The target is the head decoration protein from Enterobacter, with this sequence: MTTESCQPDDFFVGPDVTTTTGIMASGVNIAKYTPVMIDATAGTFKSWDGTPGKAVGITAMAVNASAGQLEFSYYNSGTFRANYLNWSADAVKRKSAFAGTPVSIQE

The starting binder is a nanobody, numbered sequentially along its chain, as is the target: QVQLQESGGGLVEAGGSLRLSCLGSGLYSSINEMGWFRQAPGKEREFVASIFLSTGSTNYADSVKGRFTISRDNAKNTVYLQMSSLKPEDTAVYYCAGYPKYTDAVWGQGTQVTVSS

Predicted structure:
Amino acid sequence: MTTESCQPDDFFVGPDVTTTTGIMASGVNIAKYTPVMIDATAGTFKSWDGTPGKAVGITAMAVNASAGQLEFSYYNSGTFRANYLNWSADAVKRKSAFAGTPVSIQE
Amino acid sequence: QVQLQESGGGLVEAGGSLRLSCLGSGLYSSINEMGWFRQAPGKEREFVASIFLSTGSTNYADSVKGRFTISRDNAKNTVYLQMSSLKPEDTAVYYCAGYPKYTDAVWGQGTQVTVSS
């Protein structure tokens, strides 16, 4: 009766993907595949706020820092399909979100 | 290459407990973080818990925090999910996943957990 329901997401374009770790700011609770940025004052991570050029990676899985900051994995290089990303910025801001990073977004 | 195999699922009464295991083989040392996910019929797969294999740092979804505990035994290439105070809404197929540094995630085949009221 085992099904094939646990298929990998078609999120990744090609195999050249890397991850690294960061510390998610206290109070942040976000889903997988969310663009993240660094809070310049605190040095911890938060969800990307829509500012062009400030996204530095994409969460690998959900991150629940609601009760305090915690370590998390994010993709910091690779090519990723846009339709999986959890982001709200308009299409123009999305095009430049990861500018200058090794993260590429494929429409 | 890494292979993952879940075990420990079954039928349990509400309020009961189960421990799931995820045994890894192959290039298990390539994995930075292991996670548990679940999928109920007709629903999208959802995050349950994760653990960093080197540091032991843990991450829990709100729906399971305080009831479920993820742990690891690196000597046995195994990650566990201790489930307590089970509710009918915890009924799902539970999957473990590994997140290697240089490739996309690796998934197990899943183990069924059914919580009867």

All structures and binding effects described here are predicted by computation, and none has been measured.

Q: The binder's Thr55 hydrogen-bonds to target Glu71, Tyr99 lies against target Ala60 and Met61, and Lys101 pairs backbones with target Thr19. What does Thr55Ser/Tyr99Trp/Lys101Arg do?

A: The calculation strongly disfavors this mutant, so the starting design remains the parent sequence. The edited positions keep their contacts, and Trp99 adds packing and a hydrogen bond with target Tyr75. Elsewhere, binder Tyr95 bonds to the backbone of target Glu4, while binder Tyr102 loses target Thr18. These shifts do not explain so large a drop.

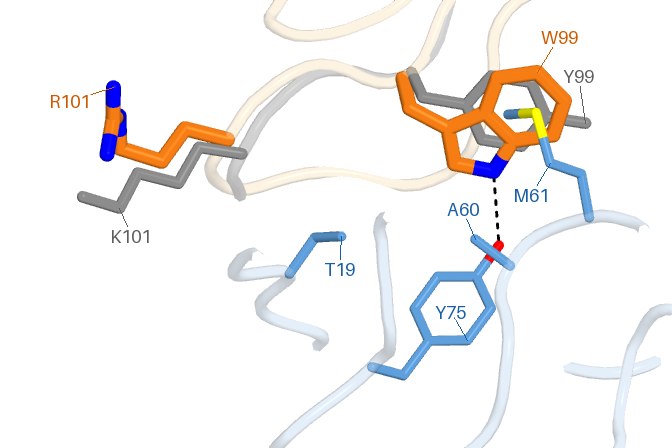
Tyr99Trp and Lys101Arg near target Thr19, Ala60, Met61 and Tyr75, with old side chains gray, new ones orange and target residues blue. Only one of the repeated predictions is pictured each time, with dashes for its possible hydrogen bonds; the text counts only contacts that most of the models share.

Q: In CDR2, Ser57 hydrogen-bonds to target Glu71, while in CDR3, Pro100 grazes target Thr19 and Lys101 bonds to its backbone. How does Ser57Val/Pro100Gly/Lys101Arg fare?

A: It is heavily disfavored and dropped. No reliable binding pose emerges, so any reason is an inference: valine lacks the hydroxyl that serves Glu71, and glycine may loosen a loop that proline stiffened.

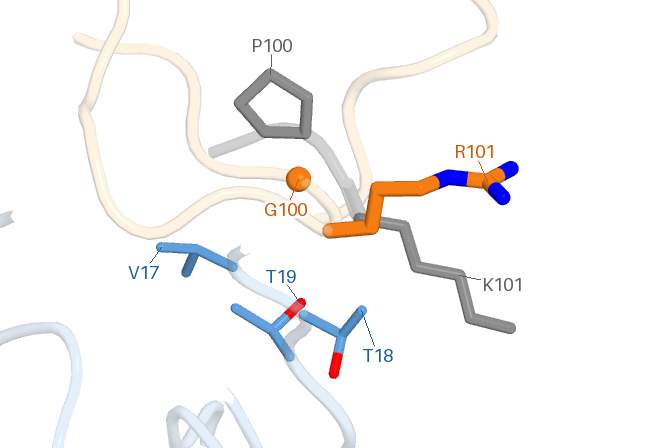
Lys101Arg and Pro100Gly, overlaid on the parent's pose, near target Val17, Thr18 and Thr19.

Q: The binder's Phe52 covers target Thr21, Glu71, Phe72 and Ser73, Ser57 bonds to Glu71, and Asp104 rests against target Phe12. What follows from Phe52His/Ser57Arg/Asp104Ser?

A: The mutant is strongly disfavored, and the parent stays. Its placement is uncertain. Histidine is a smaller, more polar cover for the target's strands, and arginine, despite a charge that complements Glu71, may be too long for serine's place.

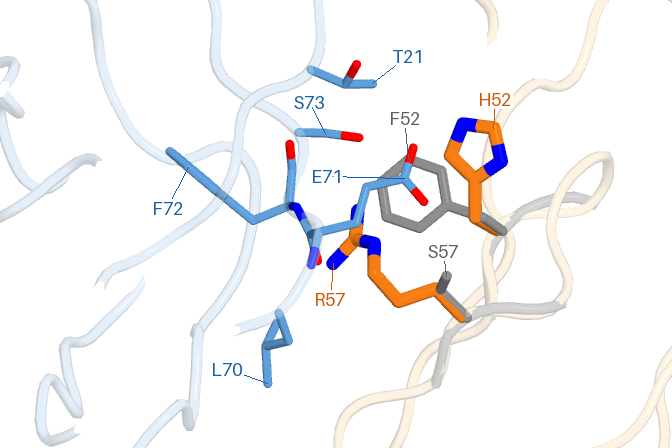
Phe52His and Ser57Arg, overlaid on the parent's pose, near target Thr21 and Leu70 through Ser73.

Q: Within CDR3, Tyr99 meets target Ala60 and Met61, Tyr102 leans on target Thr18, and Thr103 brushes target Val17. What about Tyr99Trp/Tyr102Arg/Thr103Gly?

A: This mutant is strongly favored by the calculation and becomes the parent sequence. Trp99 keeps tyrosine's contacts and also reaches target Tyr75, with a hydrogen bond. Arg102 only skims Val17 and Thr18, but Gly103 gains a backbone hydrogen bond with Val17. Glycine's flexibility may let the loop settle along the target, though the three edits share the credit.

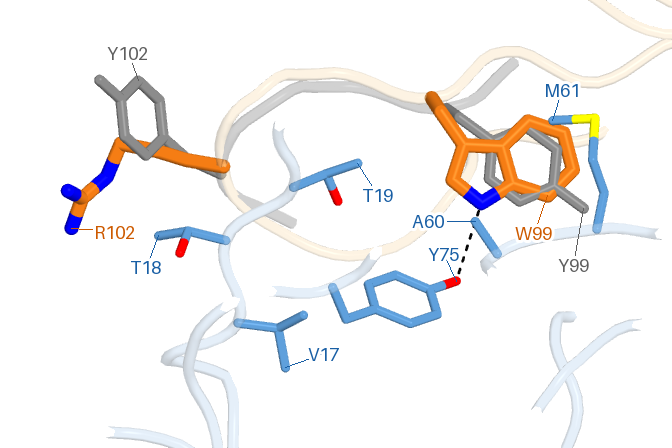
Tyr99Trp and Tyr102Arg near target Val17 through Thr19, Ala60, Met61 and Tyr75.

Q: The binder's Ser57 touches and bonds to target Glu71, Lys101 pairs with target Thr19, and Arg102 skims target Val17 and Thr18. Where does Ser57His/Lys101Leu/Arg102Leu lead?

A: It is disfavored by a wide margin and discarded. The complex cannot be modelled with confidence. A ring may fit poorly where the small serine met Glu71, although the leucines could also contribute.

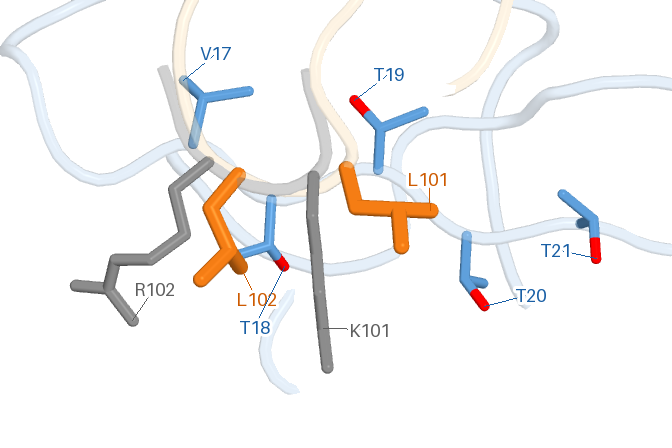
Lys101Leu and Arg102Leu, overlaid on the parent's pose, near target Val17 through Thr21.

Q: In CDR1, Glu33 lies against target Met61 and hydrogen-bonds to target Ser73. The binder's Pro100 grazes target Thr19, and Gly103 pairs with target Val17. What happens with Glu33Ile/Pro100Thr/Gly103Phe?

A: The calculation strongly disfavors it, leaving the parent unchanged. No dependable pose is found. Isoleucine cannot supply the bond to Ser73, and losing proline may reshape CDR3.

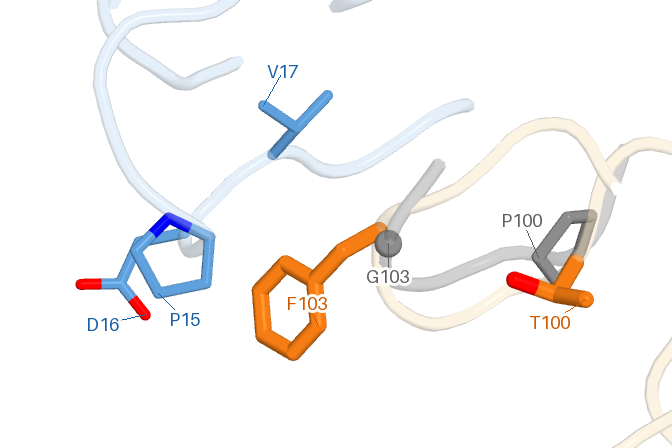
Gly103Phe and Pro100Thr, overlaid on the parent's pose, near target Pro15, Asp16 and Val17.

Q: The binder's Asn32, in CDR1, and Ala105, in CDR3, have no lasting contact with the target, while Lys101 pairs with target Thr19. What comes of Asn32Phe/Lys101Arg/Ala105Pro?

A: This mutant is favored, and its edits join the parent sequence. Phe32 spreads over target Thr19, Thr21 and Ser73, although binder Phe52 gives up Ser73. Pro105 meets target Phe12, and Arg101 keeps the backbone bond. Two idle positions now bury surface, which plausibly explains the gain. With Trp99 and Arg101 both accepted, Thr55Ser becomes the main suspect in the first mutant.

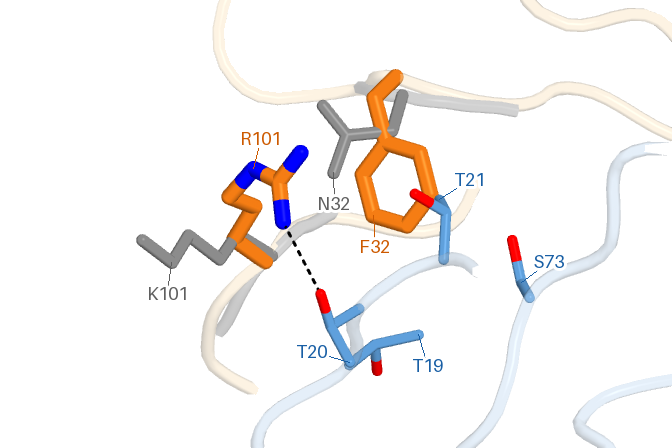
Lys101Arg and Asn32Phe near target Thr19, Thr20, Thr21 and Ser73.

Q: The binder's Phe52 now covers target Thr21, Glu71 and Phe72, Arg102 lies along target Thr18, and Asp104 meets target Phe12. How does Phe52Pro/Arg102Tyr/Asp104Ser compare?

A: It is heavily disfavored and set aside, with no trustworthy pose to inspect. Tyrosine occupied position 102 at the start, so proline is a likelier cause: it removes a broad ring and constrains the CDR2 backbone.

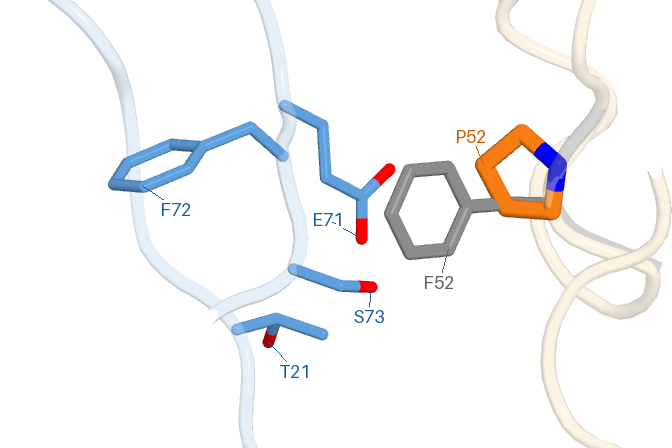
Phe52Pro, overlaid on the parent's pose, near target Thr21, Glu71, Phe72 and Ser73.

Q: Alongside the binder's Phe52 on the target's strands, Thr55 bonds to target Glu71, and Pro105 rests on target Phe12. What is the effect of Phe52Tyr/Thr55Gln/Pro105Gln?

A: The parent stays, as the mutant is strongly disfavored. Its position on the target is unresolved. Tyrosine's hydroxyl may find no room, and the longer, polar glutamines may suit neither the close bond to Glu71 nor the packing against Phe12.

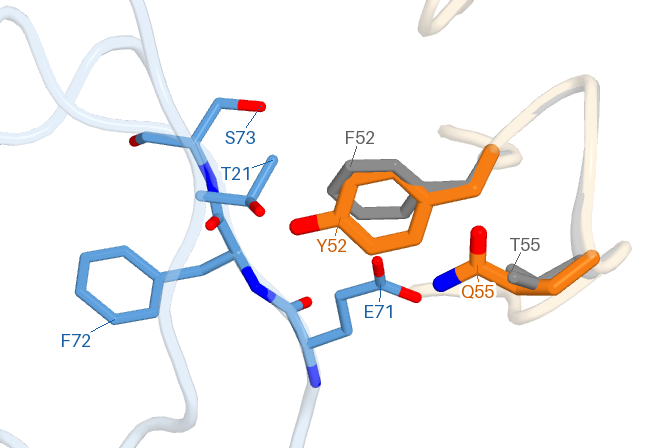
Phe52Tyr and Thr55Gln, overlaid on the parent's pose, near target Thr21, Glu71, Phe72 and Ser73.

Q: The binder's Trp99 contacts target Ala60, Met61 and Tyr75, Arg101 pairs with target Thr19, and Arg102 touches target Thr18. What if Trp99Tyr/Arg101Lys/Arg102Tyr restores the starting residues?

A: The calculation is essentially indifferent, and the parent is kept. Tyr99 loses Tyr75, while the other contacts persist. The bond to Tyr75 therefore looks dispensable here, and the advantage over the start seems to rest on binder Phe32, Gly103 and Pro105 as a group.

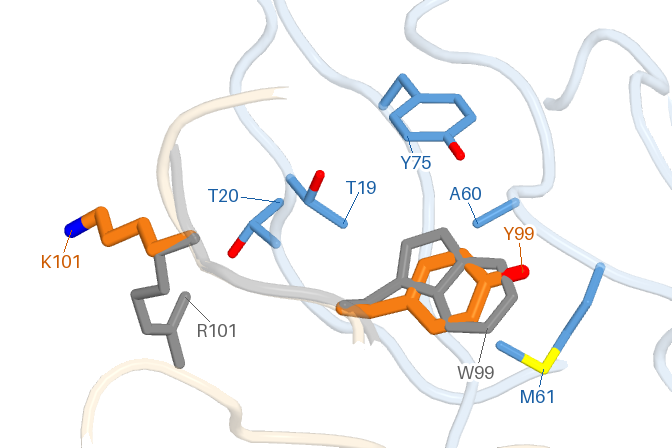
Trp99Tyr and Arg101Lys near target Thr19, Thr20, Ala60, Met61 and Tyr75.

Q: The binder's Glu33 engages target Met61 and Ser73, Thr58 in CDR2 brushes target Leu70, and Pro105 meets target Phe12. What does Glu33Trp/Thr58Met/Pro105Val bring?

A: This mutant is strongly disfavored and goes no further. The model cannot place it reliably. Like isoleucine before it, tryptophan removes the carboxylate that bonds to Ser73, and its bulk may also crowd Met61.

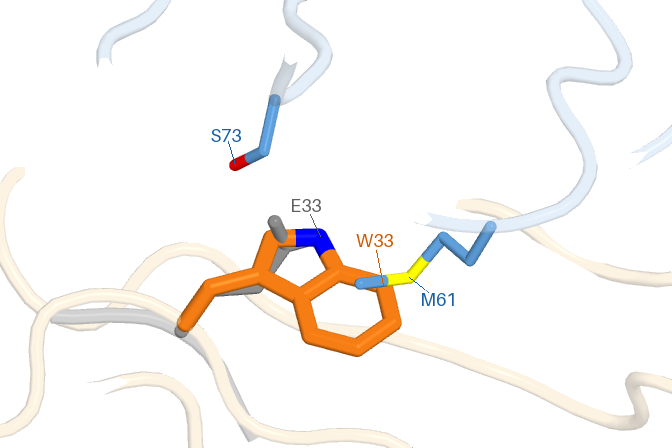
Glu33Trp, overlaid on the parent's pose, near target Met61 and Ser73.

Q: The binder's Phe52 sits over target Thr21, Glu71 and Phe72, Arg101 pairs with target Thr19, and Pro105 touches target Phe12. How is Phe52His/Arg101Tyr/Pro105Gly judged?

A: It is sharply disfavored, so the parent stands. Again no clear pose forms. Histidine at 52 has now accompanied two large losses, suggesting a need for a nonpolar ring, though glycine also removes the side chain that met Phe12.

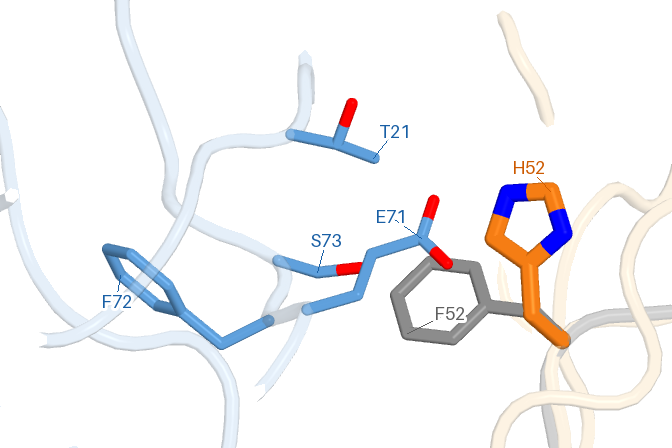
Phe52His, overlaid on the parent's pose, near target Thr21, Glu71, Phe72 and Ser73.

Q: In CDR2, Ser50 grazes target Met61, and Asn59 bonds to the backbone of target Ala62 and Asn64 while touching Leu70. The binder's Trp99 contacts target Ala60, Met61 and Tyr75. What about Ser50Phe/Asn59Arg/Trp99Thr?

A: The calculation disfavors it by a large margin, and it is dropped. Its pose is undetermined. Phenylalanine may crowd Met61 while threonine withdraws aromatic cover from it, and arginine is unlikely to reproduce the bonds of asparagine's short amide.

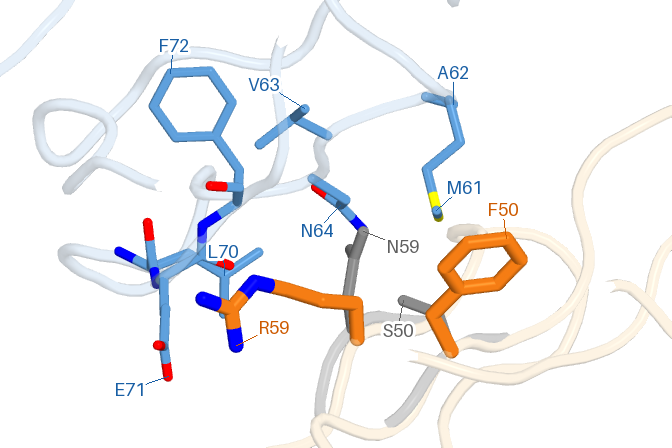
Asn59Arg and Ser50Phe, overlaid on the parent's pose, near target Met61 through Asn64 and Leu70 through Phe72.

Q: The binder's Phe32 and Phe52 share target Thr21 and cover neighboring strand residues, while Asn59 bonds to target Ala62 and Asn64. What results from Phe32Gln/Phe52Leu/Asn59Leu?

A: The mutant is heavily disfavored and not retained. No convincing complex is predicted. Both flat rings are gone, and leucine at 59, though close to asparagine in size, has no side-chain hydrogen bonds to offer.

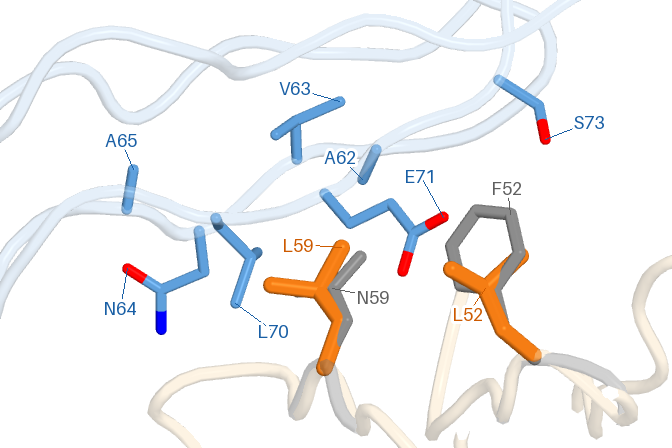
Phe52Leu and Asn59Leu, overlaid on the parent's pose, near target Ala62 through Ala65, Leu70, Glu71 and Ser73.

Q: In CDR2, Phe52 and Ser57 both meet target Glu71, and Asn59 holds the backbone of target Ala62 and Asn64. How does Phe52Tyr/Ser57Gly/Asn59Trp turn out?

A: It is strongly disfavored, and the parent carries on. The binding geometry is uncertain. Glycine forfeits the hydroxyl for Glu71, and tryptophan is probably too large for asparagine's site, so the loss cannot be pinned on tyrosine.

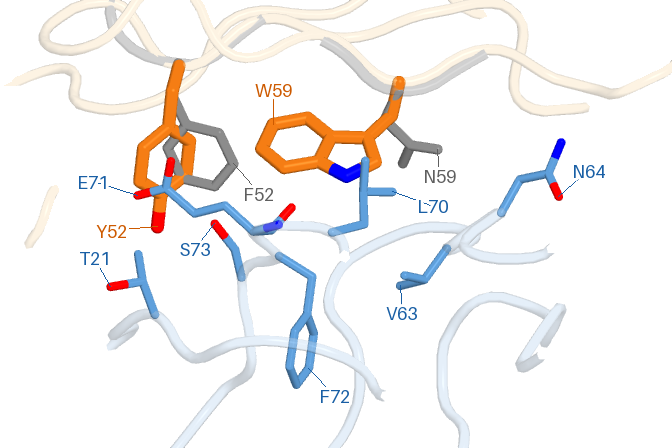
Phe52Tyr and Asn59Trp, overlaid on the parent's pose, near target Thr21, Val63, Asn64 and Leu70 through Ser73.

Q: The binder's Thr58 skims target Leu70, Asn59 touches it and bonds to target Ala62 and Asn64, and Arg101 pairs with target Thr19. What does Thr58Arg/Asn59Phe/Arg101Tyr yield?

A: Strongly disfavored by the calculation, this mutant is discarded. It lacks a credible pose. Any packing that phenylalanine might offer Leu70 would come at the expense of bonds to the target's backbone, a likely weakness of each replacement of Asn59.

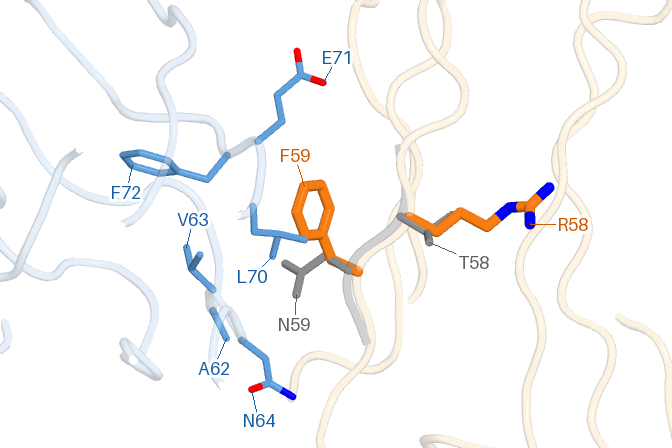
Asn59Phe and Thr58Arg, overlaid on the parent's pose, near target Ala62 through Asn64 and Leu70 through Phe72.

Q: The binder's Ser50 lightly touches target Met61, Ser57 bonds to target Glu71, and Arg101 pairs with target Thr19. What is predicted for Ser50Gly/Ser57Leu/Arg101Asn?

A: It is strongly disfavored, so the parent is unchanged. Here the contacts can be read: Gly50 loses steady contact, and Leu57 only brushes Glu71. Asn101 keeps the backbone pairing and adds a bond to Thr19's backbone. The missing bond to Glu71 is a plausible cause, consistent with the other edits of Ser57.

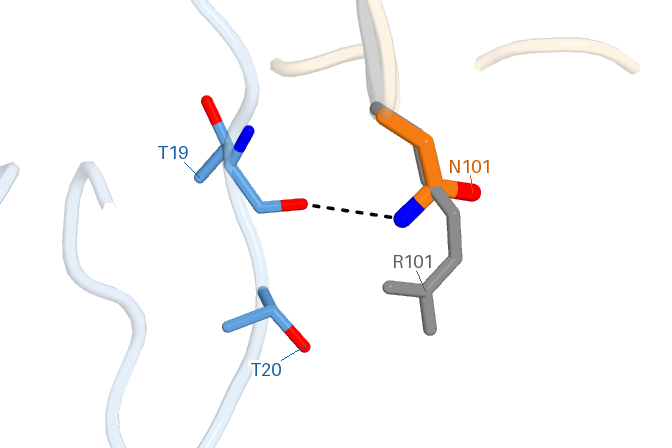
Arg101Asn near target Thr19 and Thr20.

Q: In CDR3, Arg101 and Gly103 pair backbones with target Thr19 and Val17, and Asp104 rests against target Phe12. What happens with Arg101Ser/Gly103Arg/Asp104Gly?

A: The mutant is neither favored nor disfavored, and the parent is retained. Both backbone bonds survive. Gly104 leaves Phe12 and grazes Val17, and binder Phe32 loses target Ser73. Main-chain pairing can work with quite different side chains, which probably explains the tolerance and shows that 103 need not be glycine here.

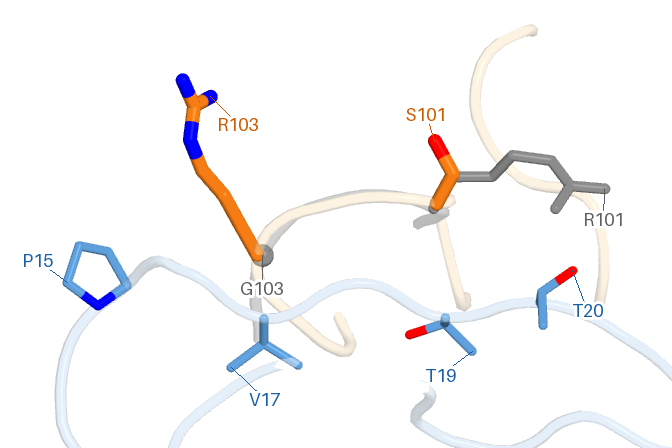
Arg101Ser and Gly103Arg near target Pro15, Val17, Thr19 and Thr20.

Q: The binder's Arg102 touches target Thr18, Gly103 pairs with target Val17, and Asp104 meets target Phe12. Where does Arg102Leu/Gly103Arg/Asp104Gly land?

A: The calculation rates it about level with the parent, which stays. Leu102 and Gly104 make only glancing contacts, Arg103 keeps the bond to Val17, and binder Pro105 gains target Tyr75. Once more, the backbone seems to matter more than these side chains.

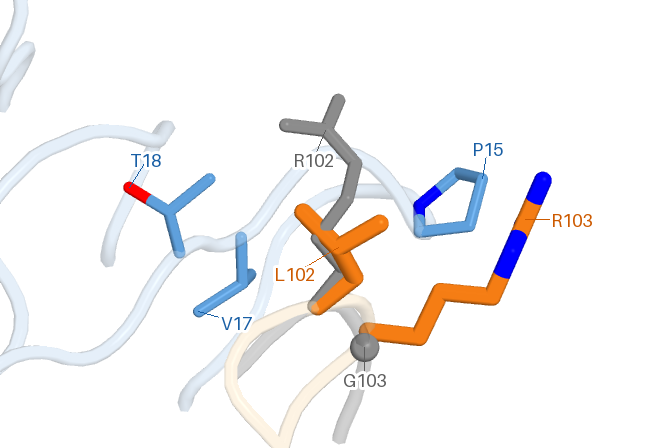
Gly103Arg and Arg102Leu near target Pro15, Val17 and Thr18.

The best design overall carries Asn32Phe/Tyr99Trp/Lys101Arg/Tyr102Arg/Thr103Gly/Ala105Pro. It is strongly favored over the start, and its interface is predicted with confidence.

Its sequence is: QVQLQESGGGLVEAGGSLRLSCLGSGLYSSIFEMGWFRQAPGKEREFVASIFLSTGSTNYADSVKGRFTISRDNAKNTVYLQMSSLKPEDTAVYYCAGWPRRGDPVWGQGTQVTVSS

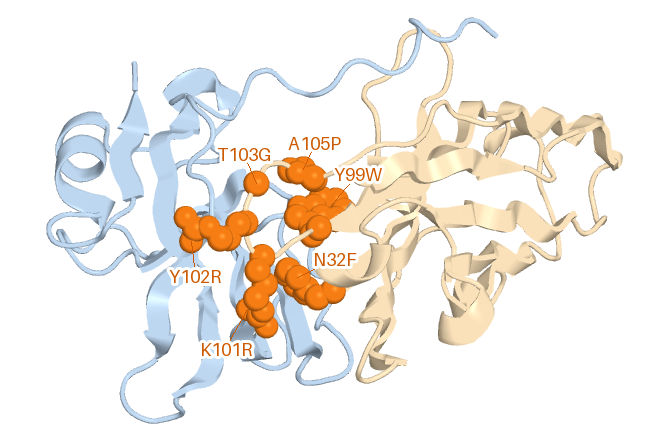
The whole final complex, with the target pale blue, the binder pale orange and side chains that differ from the start as orange spheres.

On the target's strands, the predictions favor flat nonpolar rings with short polar groups beside them. Binder Phe32 and Phe52 cover the surface around target Thr21, the hydroxyls of binder Thr55 and Ser57 bond to target Glu71, and binder Glu33 bonds to target Ser73. The amide of binder Asn59 suits the backbone of target Ala62 and Asn64.

Around target Met61, the favored designs keep aromatic residues: framework Phe37 and Phe47, plus tryptophan or tyrosine at binder position 99. Framework Tyr60 and Asp62 also bond to target Asn64, though no edit tests these framework contacts. In CDR3, the predictions favor backbone pairing of positions 101 and 103 with target Thr19 and Val17, and a proline at 105 against target Phe12. Side chains at binder positions 101 to 104 have considerable latitude.

The predictions argue against replacing the binder's Glu33, Phe52, Thr55, Ser57 or Asn59, especially by trading a short hydrogen-bonding group for a bulky or nonpolar one. Mutants edited at binder positions 50, 58 or 100 are also disfavored. Because the edits come in groups, each warning is an inference from the overall pattern.